Target, a YbjN domain-containing protein from Pasteurellaceae: MSSSYEEVFDEFTDRQLVSILEEADYENVRIVKRGLIAFTRDGMNYLISNGYDDGSIEIFMAFSDIDISFKEMNEWNCEKRFVTVYKNDDGKVCLKMSLESGMTEAYLLKSINRFITVQKIFSLSRLGGLASLLKMFK

Starting binder, a nanobody of 116 residues: EVQLVESGGGLVQPGRSLTLSCAASGFDFRLSIMGWYRQAPGKQRELVAAIFDKVILYADSVKGRFTISRDNAKNSIYLQMNSLRPEDTALYYCAALNLSTNRRYWGQGTQVTVSS

Modelled complex:
Amino acid sequence: MSSSYEEVFDEFTDRQLVSILEEADYENVRIVKRGLIAFTRDGMNYLISNGYDDGSIEIFMAFSDIDISFKEMNEWNCEKRFVTVYKNDDGKVCLKMSLESGMTEAYLLKSINRFITVQKIFSLSRLGGLASLLKMFK
Amino acid sequence: EVQLVESGGGLVQPGRSLTLSCAASGFDFRLSIMGWYRQAPGKQRELVAAIFDKVILYADSVKGRFTISRDNAKNSIYLQMNSLRPEDTALYYCAALNLSTNRRYWGQGTQVTVSS
Repeated sequence: MSSSYEEVFDEFTDRQLVSILEEADYENVRIVKRGLIAFTRDGMNYLISNGYDDGSIEIFMAFSDIDISFKEMNEWNCEKRFVTVYKNDDGKVCLKMSLESGMTEAYLLKSINRFITVQKIFSLSRLGGLASLLKMFK
Repeated sequence: EVQLVESGGGLVQPGRSLTLSCAASGFDFRLSIMGWYRQAPGKQRELVAAIFDKVILYADSVKGRFTISRDNAKNSIYLQMNSLRPEDTALYYCAALNLSTNRRYWGQGTQVTVSS
């Protein structure tokens, strides 16, 4: 179905999520385990958590090494829409976006693109982020 | 239709100043990294300065002499070029990189010539 993307899904299967991502030209799309899908875009690794209990979708990424204080993270969370920054149990800085159930494929794809766009903005404020981003987009 | 229109180039003596302007349209300016590149005859195009929100990057050769700024209300960026040197002679391009689409746009360029 072309631009209509009319169907509202109360939930997606893992295979549906893989198909949606592959059709949108995301790379290295795979089911890591039930309810967890990985993909890449522009050399960055992302995860989608498929919420079988409630139909929700969460989009994640983790930085391998980044210097940010809890105060700076709180300032981001207070100021920026859509994407939350936090430290996980391993002490890594992560970004997350949560989506409630009941969405179209078009809305899901728009949201994934929003997450990636906001992640790029987050990265610009770190050491070398602007230079790195400009190198990726030639 | 995307447009990046540069202005403000010209012939100036060494040590003088110029301000370049770039007016943008046809794309989401606020979601774009904006920048200035330059290309001298026989050389590769090089980044001069880039800006997104409060984050700014300068080439080492222009730090302390050039200042990039942006005005979101006017969809414009500026390059204030002070203490101009003959090696700054180049065709200066406005550029945009849209973070949402990954598309890059270029202006046609404005010539800056620094000569006695």

The site is largely helical. The binder's Ile33 in CDR1 and Phe52, Val55 and Leu57 in CDR2 cover a hydrophobic patch that includes target Ile121, Leu124, Leu130 and Leu134. CDR3 rests against target Phe137 and hydrogen-bonds to target Asp42, Asn113 and Lys120. Numbering is sequential along each chain, not by an antibody scheme.

All structures and outcomes here come from computation, not experiment. Each round makes replacements in the binder's parent sequence, the best design so far.

## Round 1: L97K

Binder Leu97 in CDR3 lies against target Phe137. On a budget that covers only improvements, does L97K qualify?

Result: It qualifies; predicted binding goes up, and L97K enters the parent sequence. Lys97 still touches Phe137 and adds a hydrogen bond to the backbone of target Met136. The pose shifts, letting binder Tyr37 bond to the Phe137 backbone. These new bonds may explain the gain.

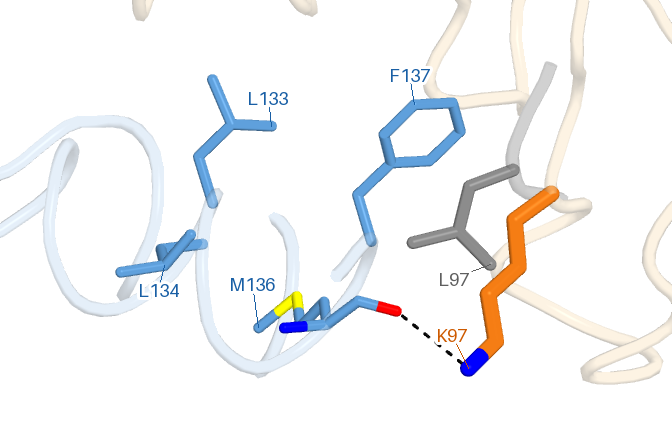
L97K, with the old side chain gray, the new one orange, and target Leu133, Leu134, Met136 and Phe137 blue. These views use one predicted model apiece and draw its polar contacts as dashes; the text follows the consensus of the predictions, so the two can differ.

## Round 2: L31Y, F52V and K97L

Binder Leu31 in CDR1 only grazes target Thr117 and Ile121, binder Phe52 covers target Ile121 and Leu124, and binder Lys97 holds its backbone bond. Are L31Y, F52V and K97L bad news for binding?

Result: No, the prediction is good news, and all three carry forward, undoing round 1. Tyr31 nestles against target Phe82, Val118 and Ile121, while Val52 meets target Ile121 and Leu130. In a shifted pose, binder Asp28 and Asp53 form salt bridges with target Arg114 and Lys80, respectively. The added ring contacts and charge pairs plausibly help, but no replacement can be credited alone.

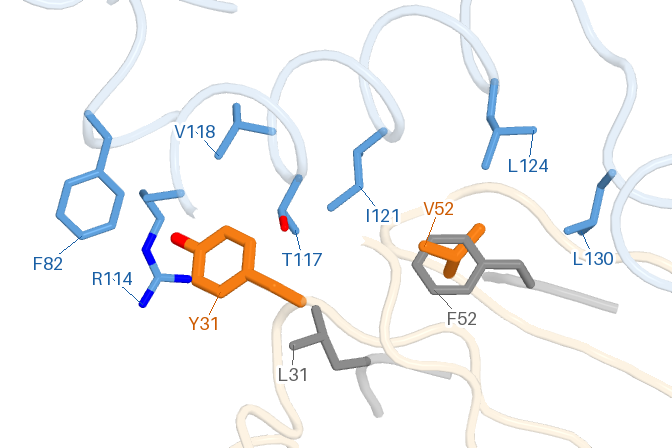
L31Y and F52V among target Phe82, Val118, Ile121, Leu124 and Leu130.

## Round 3: Y31L and K54T

Binder Tyr31 touches target Phe82, Val118 and Ile121, and Lys54 in CDR2 pairs with target Glu79. Would dropping the variant with Y31L and K54T mean missing a better binder?

Result: No, drop it; predicted binding declines. Leu31 reaches target Arg114, Thr117 and Ile121 but misses Phe82 and Val118, and Thr54 finds no lasting partner. Either the lost ring or the lost salt bridge could be responsible.

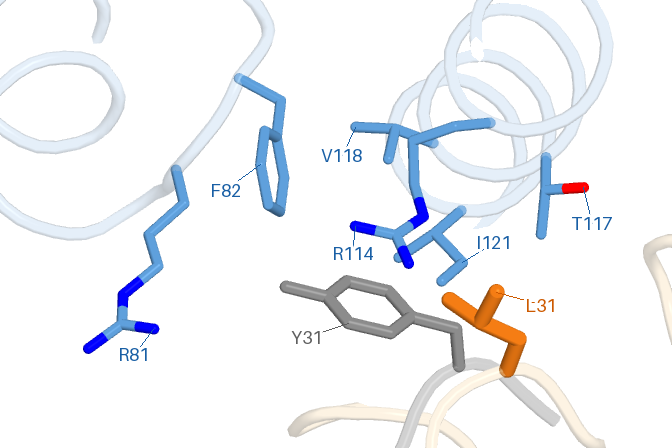
Y31L beside target Phe82, Arg114, Thr117, Val118 and Ile121.

## Round 4: Y31P, K54E and S100D

Binder Tyr31 and Lys54 have those same partners, and Ser100 in CDR3 touches target Asn113 and makes a backbone hydrogen bond with target Arg41. Do Y31P, K54E and S100D damage the interface?

Result: Yes, predicted binding suffers badly. No reliable pose emerges, so the reasons are conjecture: proline restricts the loop, and Glu54 would put a negative charge opposite target Glu79.

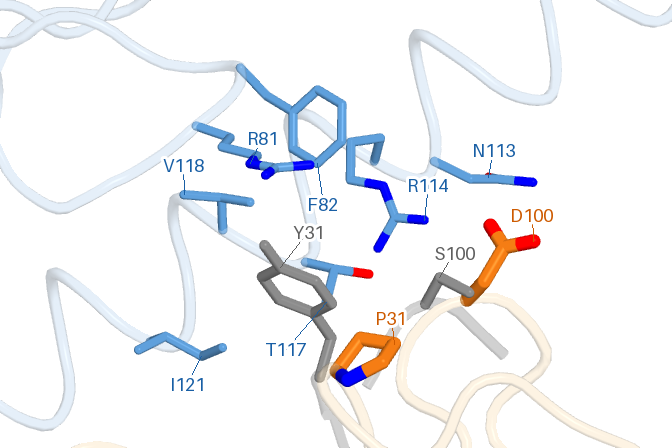
Y31P and S100D laid onto the parent's pose, near target Phe82, Asn113, Thr117 and Ile121.

## Round 5: V55F

Binder Val55 in CDR2 sits against the small target residue Ser125. What does V55F do to the strength of the complex?

Result: It greatly weakens the modelled complex. Phe55 reaches target Leu130, but the pose moves. Binder Leu57 loses target Leu130 and Ala131, and binder Arg30 approaches the like charge of target Arg81. The ring seems too bulky to fit without disturbing its neighbors.

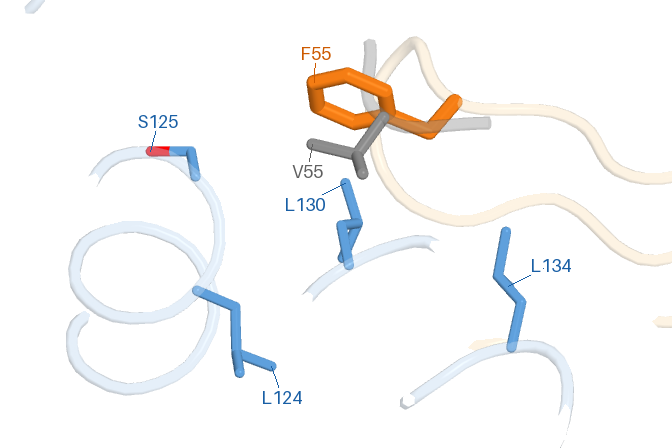
V55F with target Leu124, Ser125, Leu130 and Leu134.

## Round 6: Y31R and I33F

In CDR1, Tyr31 lies on the patch around target Val118, and Ile33 on target Leu130 and Leu134. If only improvements earn a place, do Y31R and I33F qualify?

Result: They don't; predicted binding falls sharply, and the binder cannot be placed with confidence. A charge on a hydrophobic patch or crowding at position 33 could each be the cause.

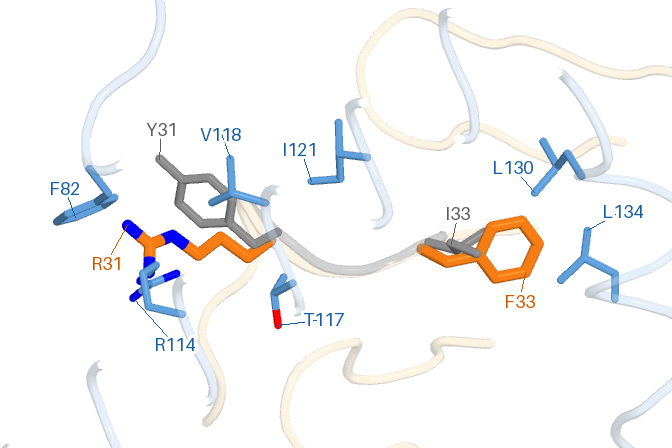
Y31R and I33F with target Phe82, Val118, Ile121, Leu130 and Leu134.

## Round 7: N102D

Binder Asn102 in CDR3 hydrogen-bonds to target Asp42 and Lys120 and touches target Phe137. May I ask whether N102D is bad news for binding?

Result: No, it's good news for predicted binding, and N102D joins the parent sequence. Asp102 forms a salt bridge with Lys120, while binder Ser100 gains hydrogen bonds with target Asn113 and Thr117. Aspartate adds charge with little change in shape, and the gains apparently outweigh repulsion from nearby Asp42.

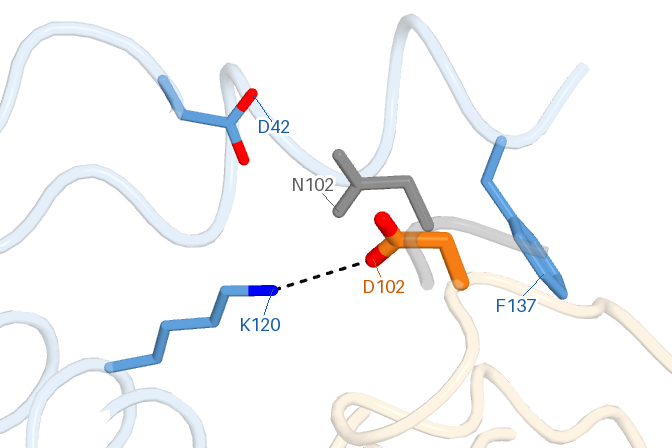
N102D with target Asp42, Lys120 and Phe137.

## Round 8: K54Y and L99Y

Binder Lys54 pairs with target Glu79. Leu99 in CDR3 leans on target Lys120 and Ile121, with a backbone hydrogen bond to the lysine. Would skipping K54Y with L99Y mean missing a better binder?

Result: No, skip it; computed binding declines steeply. There is no trustworthy pose to inspect, but Tyr54 gives up the positive charge, and Tyr99 may be too large for the leucine's place.

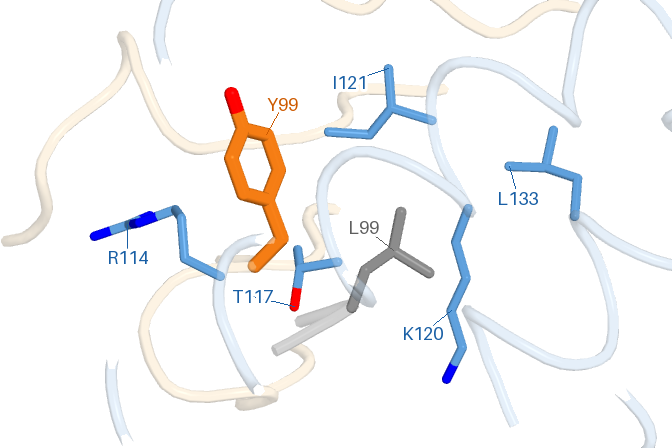
L99Y near target Thr117, Lys120, Ile121 and Leu133.

## Round 9: Y31L and K54T

In the parent sequence with Asp102, Tyr31 spans target Phe82, Arg114, Thr117, Val118 and Ile121, and binder Lys54 still pairs with target Glu79. Do Y31L and K54T damage this version of the interface?

Result: Yes, binding is expected to suffer again. Leu31 retains only Arg114 and Thr117, and the Glu79 bridge disappears. The repeat suggests that Tyr31, Lys54 or both matter, without separating them.

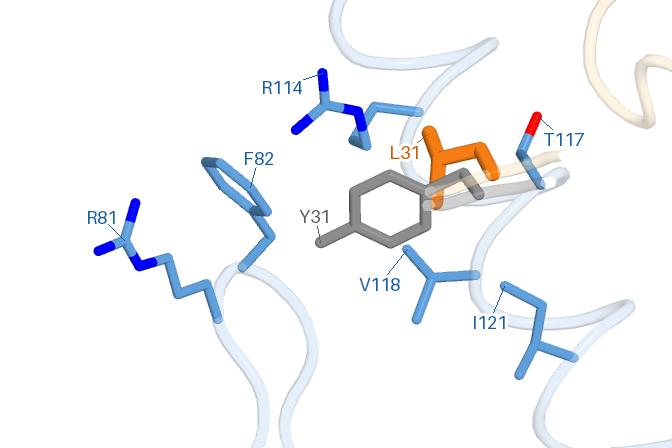
Y31L with target Phe82, Arg114, Thr117, Val118 and Ile121.

## Round 10: R30L

Binder Arg30 in CDR1 just brushes target Ile121. What does R30L do to the strength of the complex?

Result: Nothing notable in the prediction, so the parent sequence stays. Leu30 is equally marginal, which probably explains why removing the charge matters so little.

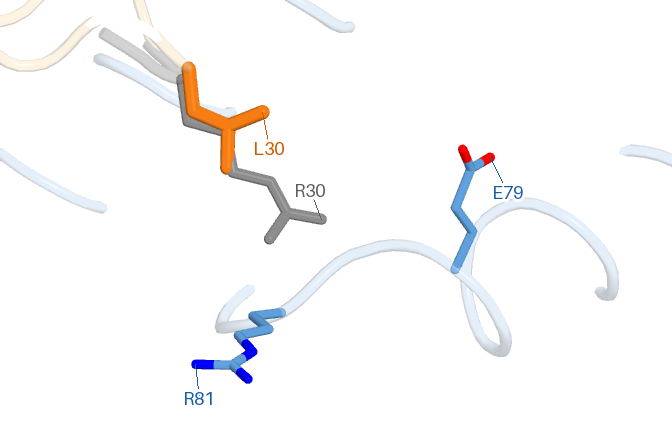
R30L with target Glu79 and Arg81.

## Round 11: I33L and D53T

Binder Ile33 contacts target Leu130. Asp53 in CDR2 bridges to target Lys80, touches target Ile121 and sits near the like charge of target Glu79. Do I33L and D53T deserve a slot reserved for improvements?

Result: They don't; predicted binding drops a long way, leaving no dependable pose. Threonine cannot keep the salt bridge, and leucine branches differently from isoleucine, so either may contribute.

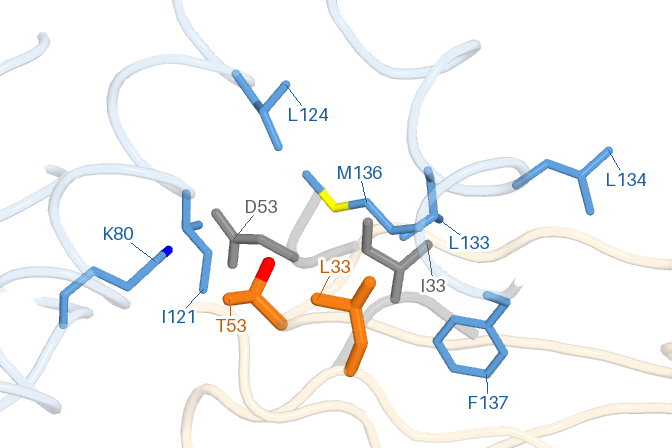
I33L and D53T with target Lys80, Ile121, Leu124, Leu133 and Leu134.

## Round 12: R104F

Binder Arg104 in CDR3 lies along target Phe137 and hydrogen-bonds to the target backbone at Met136 and Phe137. Is R104F bad news for binding?

Result: No, it is predicted to be neither good nor bad, and it is not kept. Phe104 loses the hydrogen bonds but stays against Phe137, while binder Ile33 picks up target Leu124. Nonpolar contact may make up the difference.

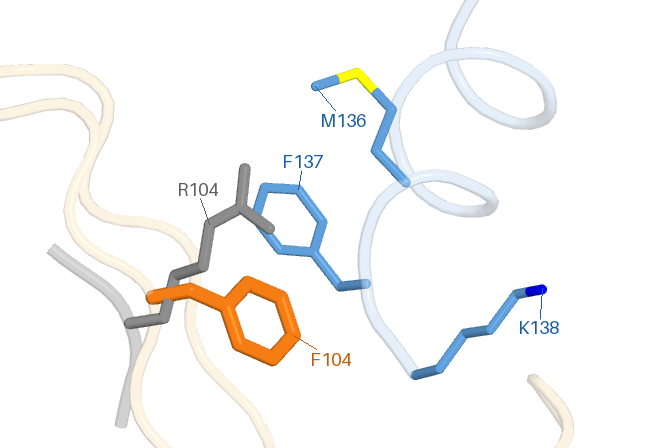
R104F beside target Met136, Phe137 and Lys138.

## Round 13: D53G

Binder Asp53 touches target Ile121 and faces both an attractive charge, target Lys80, and a repulsive one, target Glu79. Would leaving out D53G mean missing a better binder?

Result: No, leave it out; modelled binding declines. Gly53 hardly reaches Lys80. This single replacement suggests that the aspartate's salt bridge and packing are worth more than relief from Glu79, though glycine may also loosen the loop.

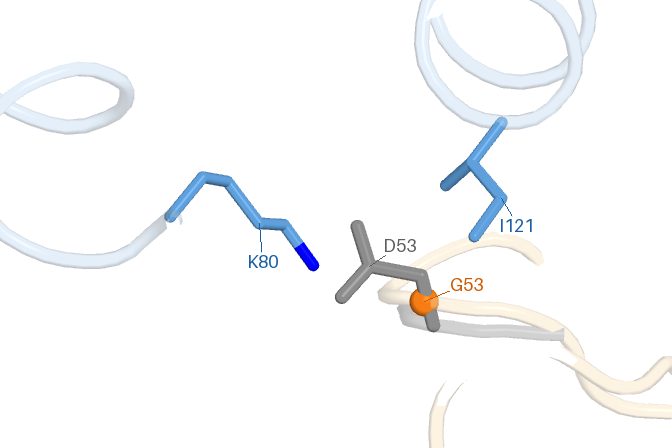
D53G with target Lys80 and Ile121.

## Round 14: L97I, L99S and S100Y

Along CDR3, Leu97 touches target Leu133 and Phe137, Leu99 touches target Lys120 and Ile121, and Ser100 hydrogen-bonds with target Asn113 and Thr117. Do L97I, L99S and S100Y harm the interface?

Result: Yes, predicted binding suffers severely, and no convincing pose is found. Shrinking a hydrophobic residue while enlarging its small neighbor may spoil the loop's fit, but the three effects cannot be separated.

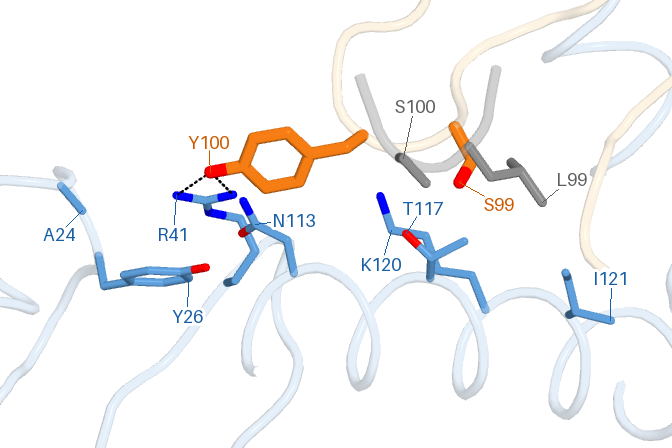
S100Y and L99S near target Arg41, Asn113, Thr117, Lys120 and Ile121.

## Round 15: D28E and N98D

Binder Asp28 in CDR1 forms a salt bridge with target Arg114, while Asn98 in CDR3 has no consistent target contact. What do D28E and N98D do to the strength of the complex?

Result: They strengthen it in the prediction, and both are kept. The longer Glu28 preserves the bridge, and Asp98 still lacks a steady partner. Binder Val52 gains target Leu124, while binder Leu99 loses target Ile121. These contacts do not clearly explain the gain.

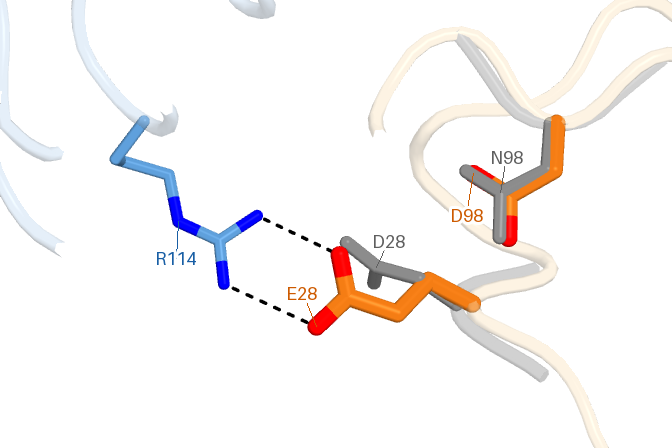
D28E and N98D with target Arg114.

## What this target wants

The best design comes from round 15. It carries D28E, L31Y, F52V, N98D and N102D, has a confidently modelled interface, and is predicted to bind far better than the start.

Final binder: EVQLVESGGGLVQPGRSLTLSCAASGFEFRYSIMGWYRQAPGKQRELVAAIVDKVILYADSVKGRFTISRDNAKNSIYLQMNSLRPEDTALYYCAALDLSTDRRYWGQGTQVTVSS

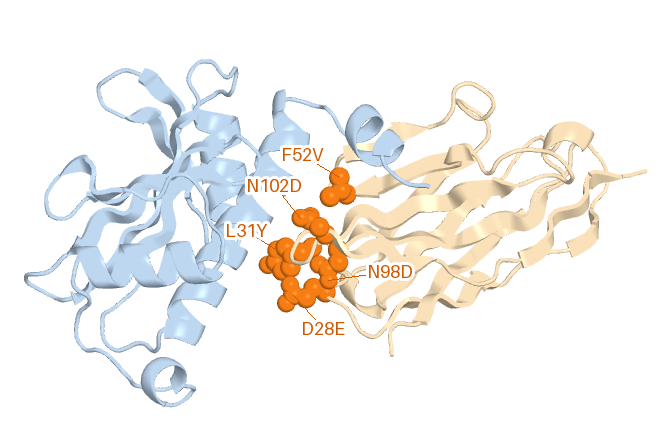
The final complex, with the target pale blue, the binder pale orange, and side chains that differ from the start as orange spheres.

The predictions favor a closely fitted hydrophobic center. Binder Tyr31 supplies a ring over target Val118 and Ile121, and the aliphatic binder residues Ile33, Val52 and Leu57 surround target Leu130. Binder Val55 stays compact beside target Ser125. In CDR3, Leu97 meets target Phe137, Leu99 meets target Lys120, and the small Ser100 fits by target Asn113 and Thr117.

Around that center, they favor complementary charges: acidic binder residues at 28, 53 and 102 facing target Arg114, Lys80 and Lys120, and binder Lys54 facing target Glu79. Among these, Asp53 and Asp102 have the support of single replacements.

Binder positions 30 and 104 tolerate the hydrophobic replacements tried, without predicted benefit. The clearest things to avoid are a bulky ring at 55 and the loss of Asp53. Combined replacements also argue, less directly, against giving up Tyr31 or Lys54 and against aromatic side chains at 33, 99 or 100.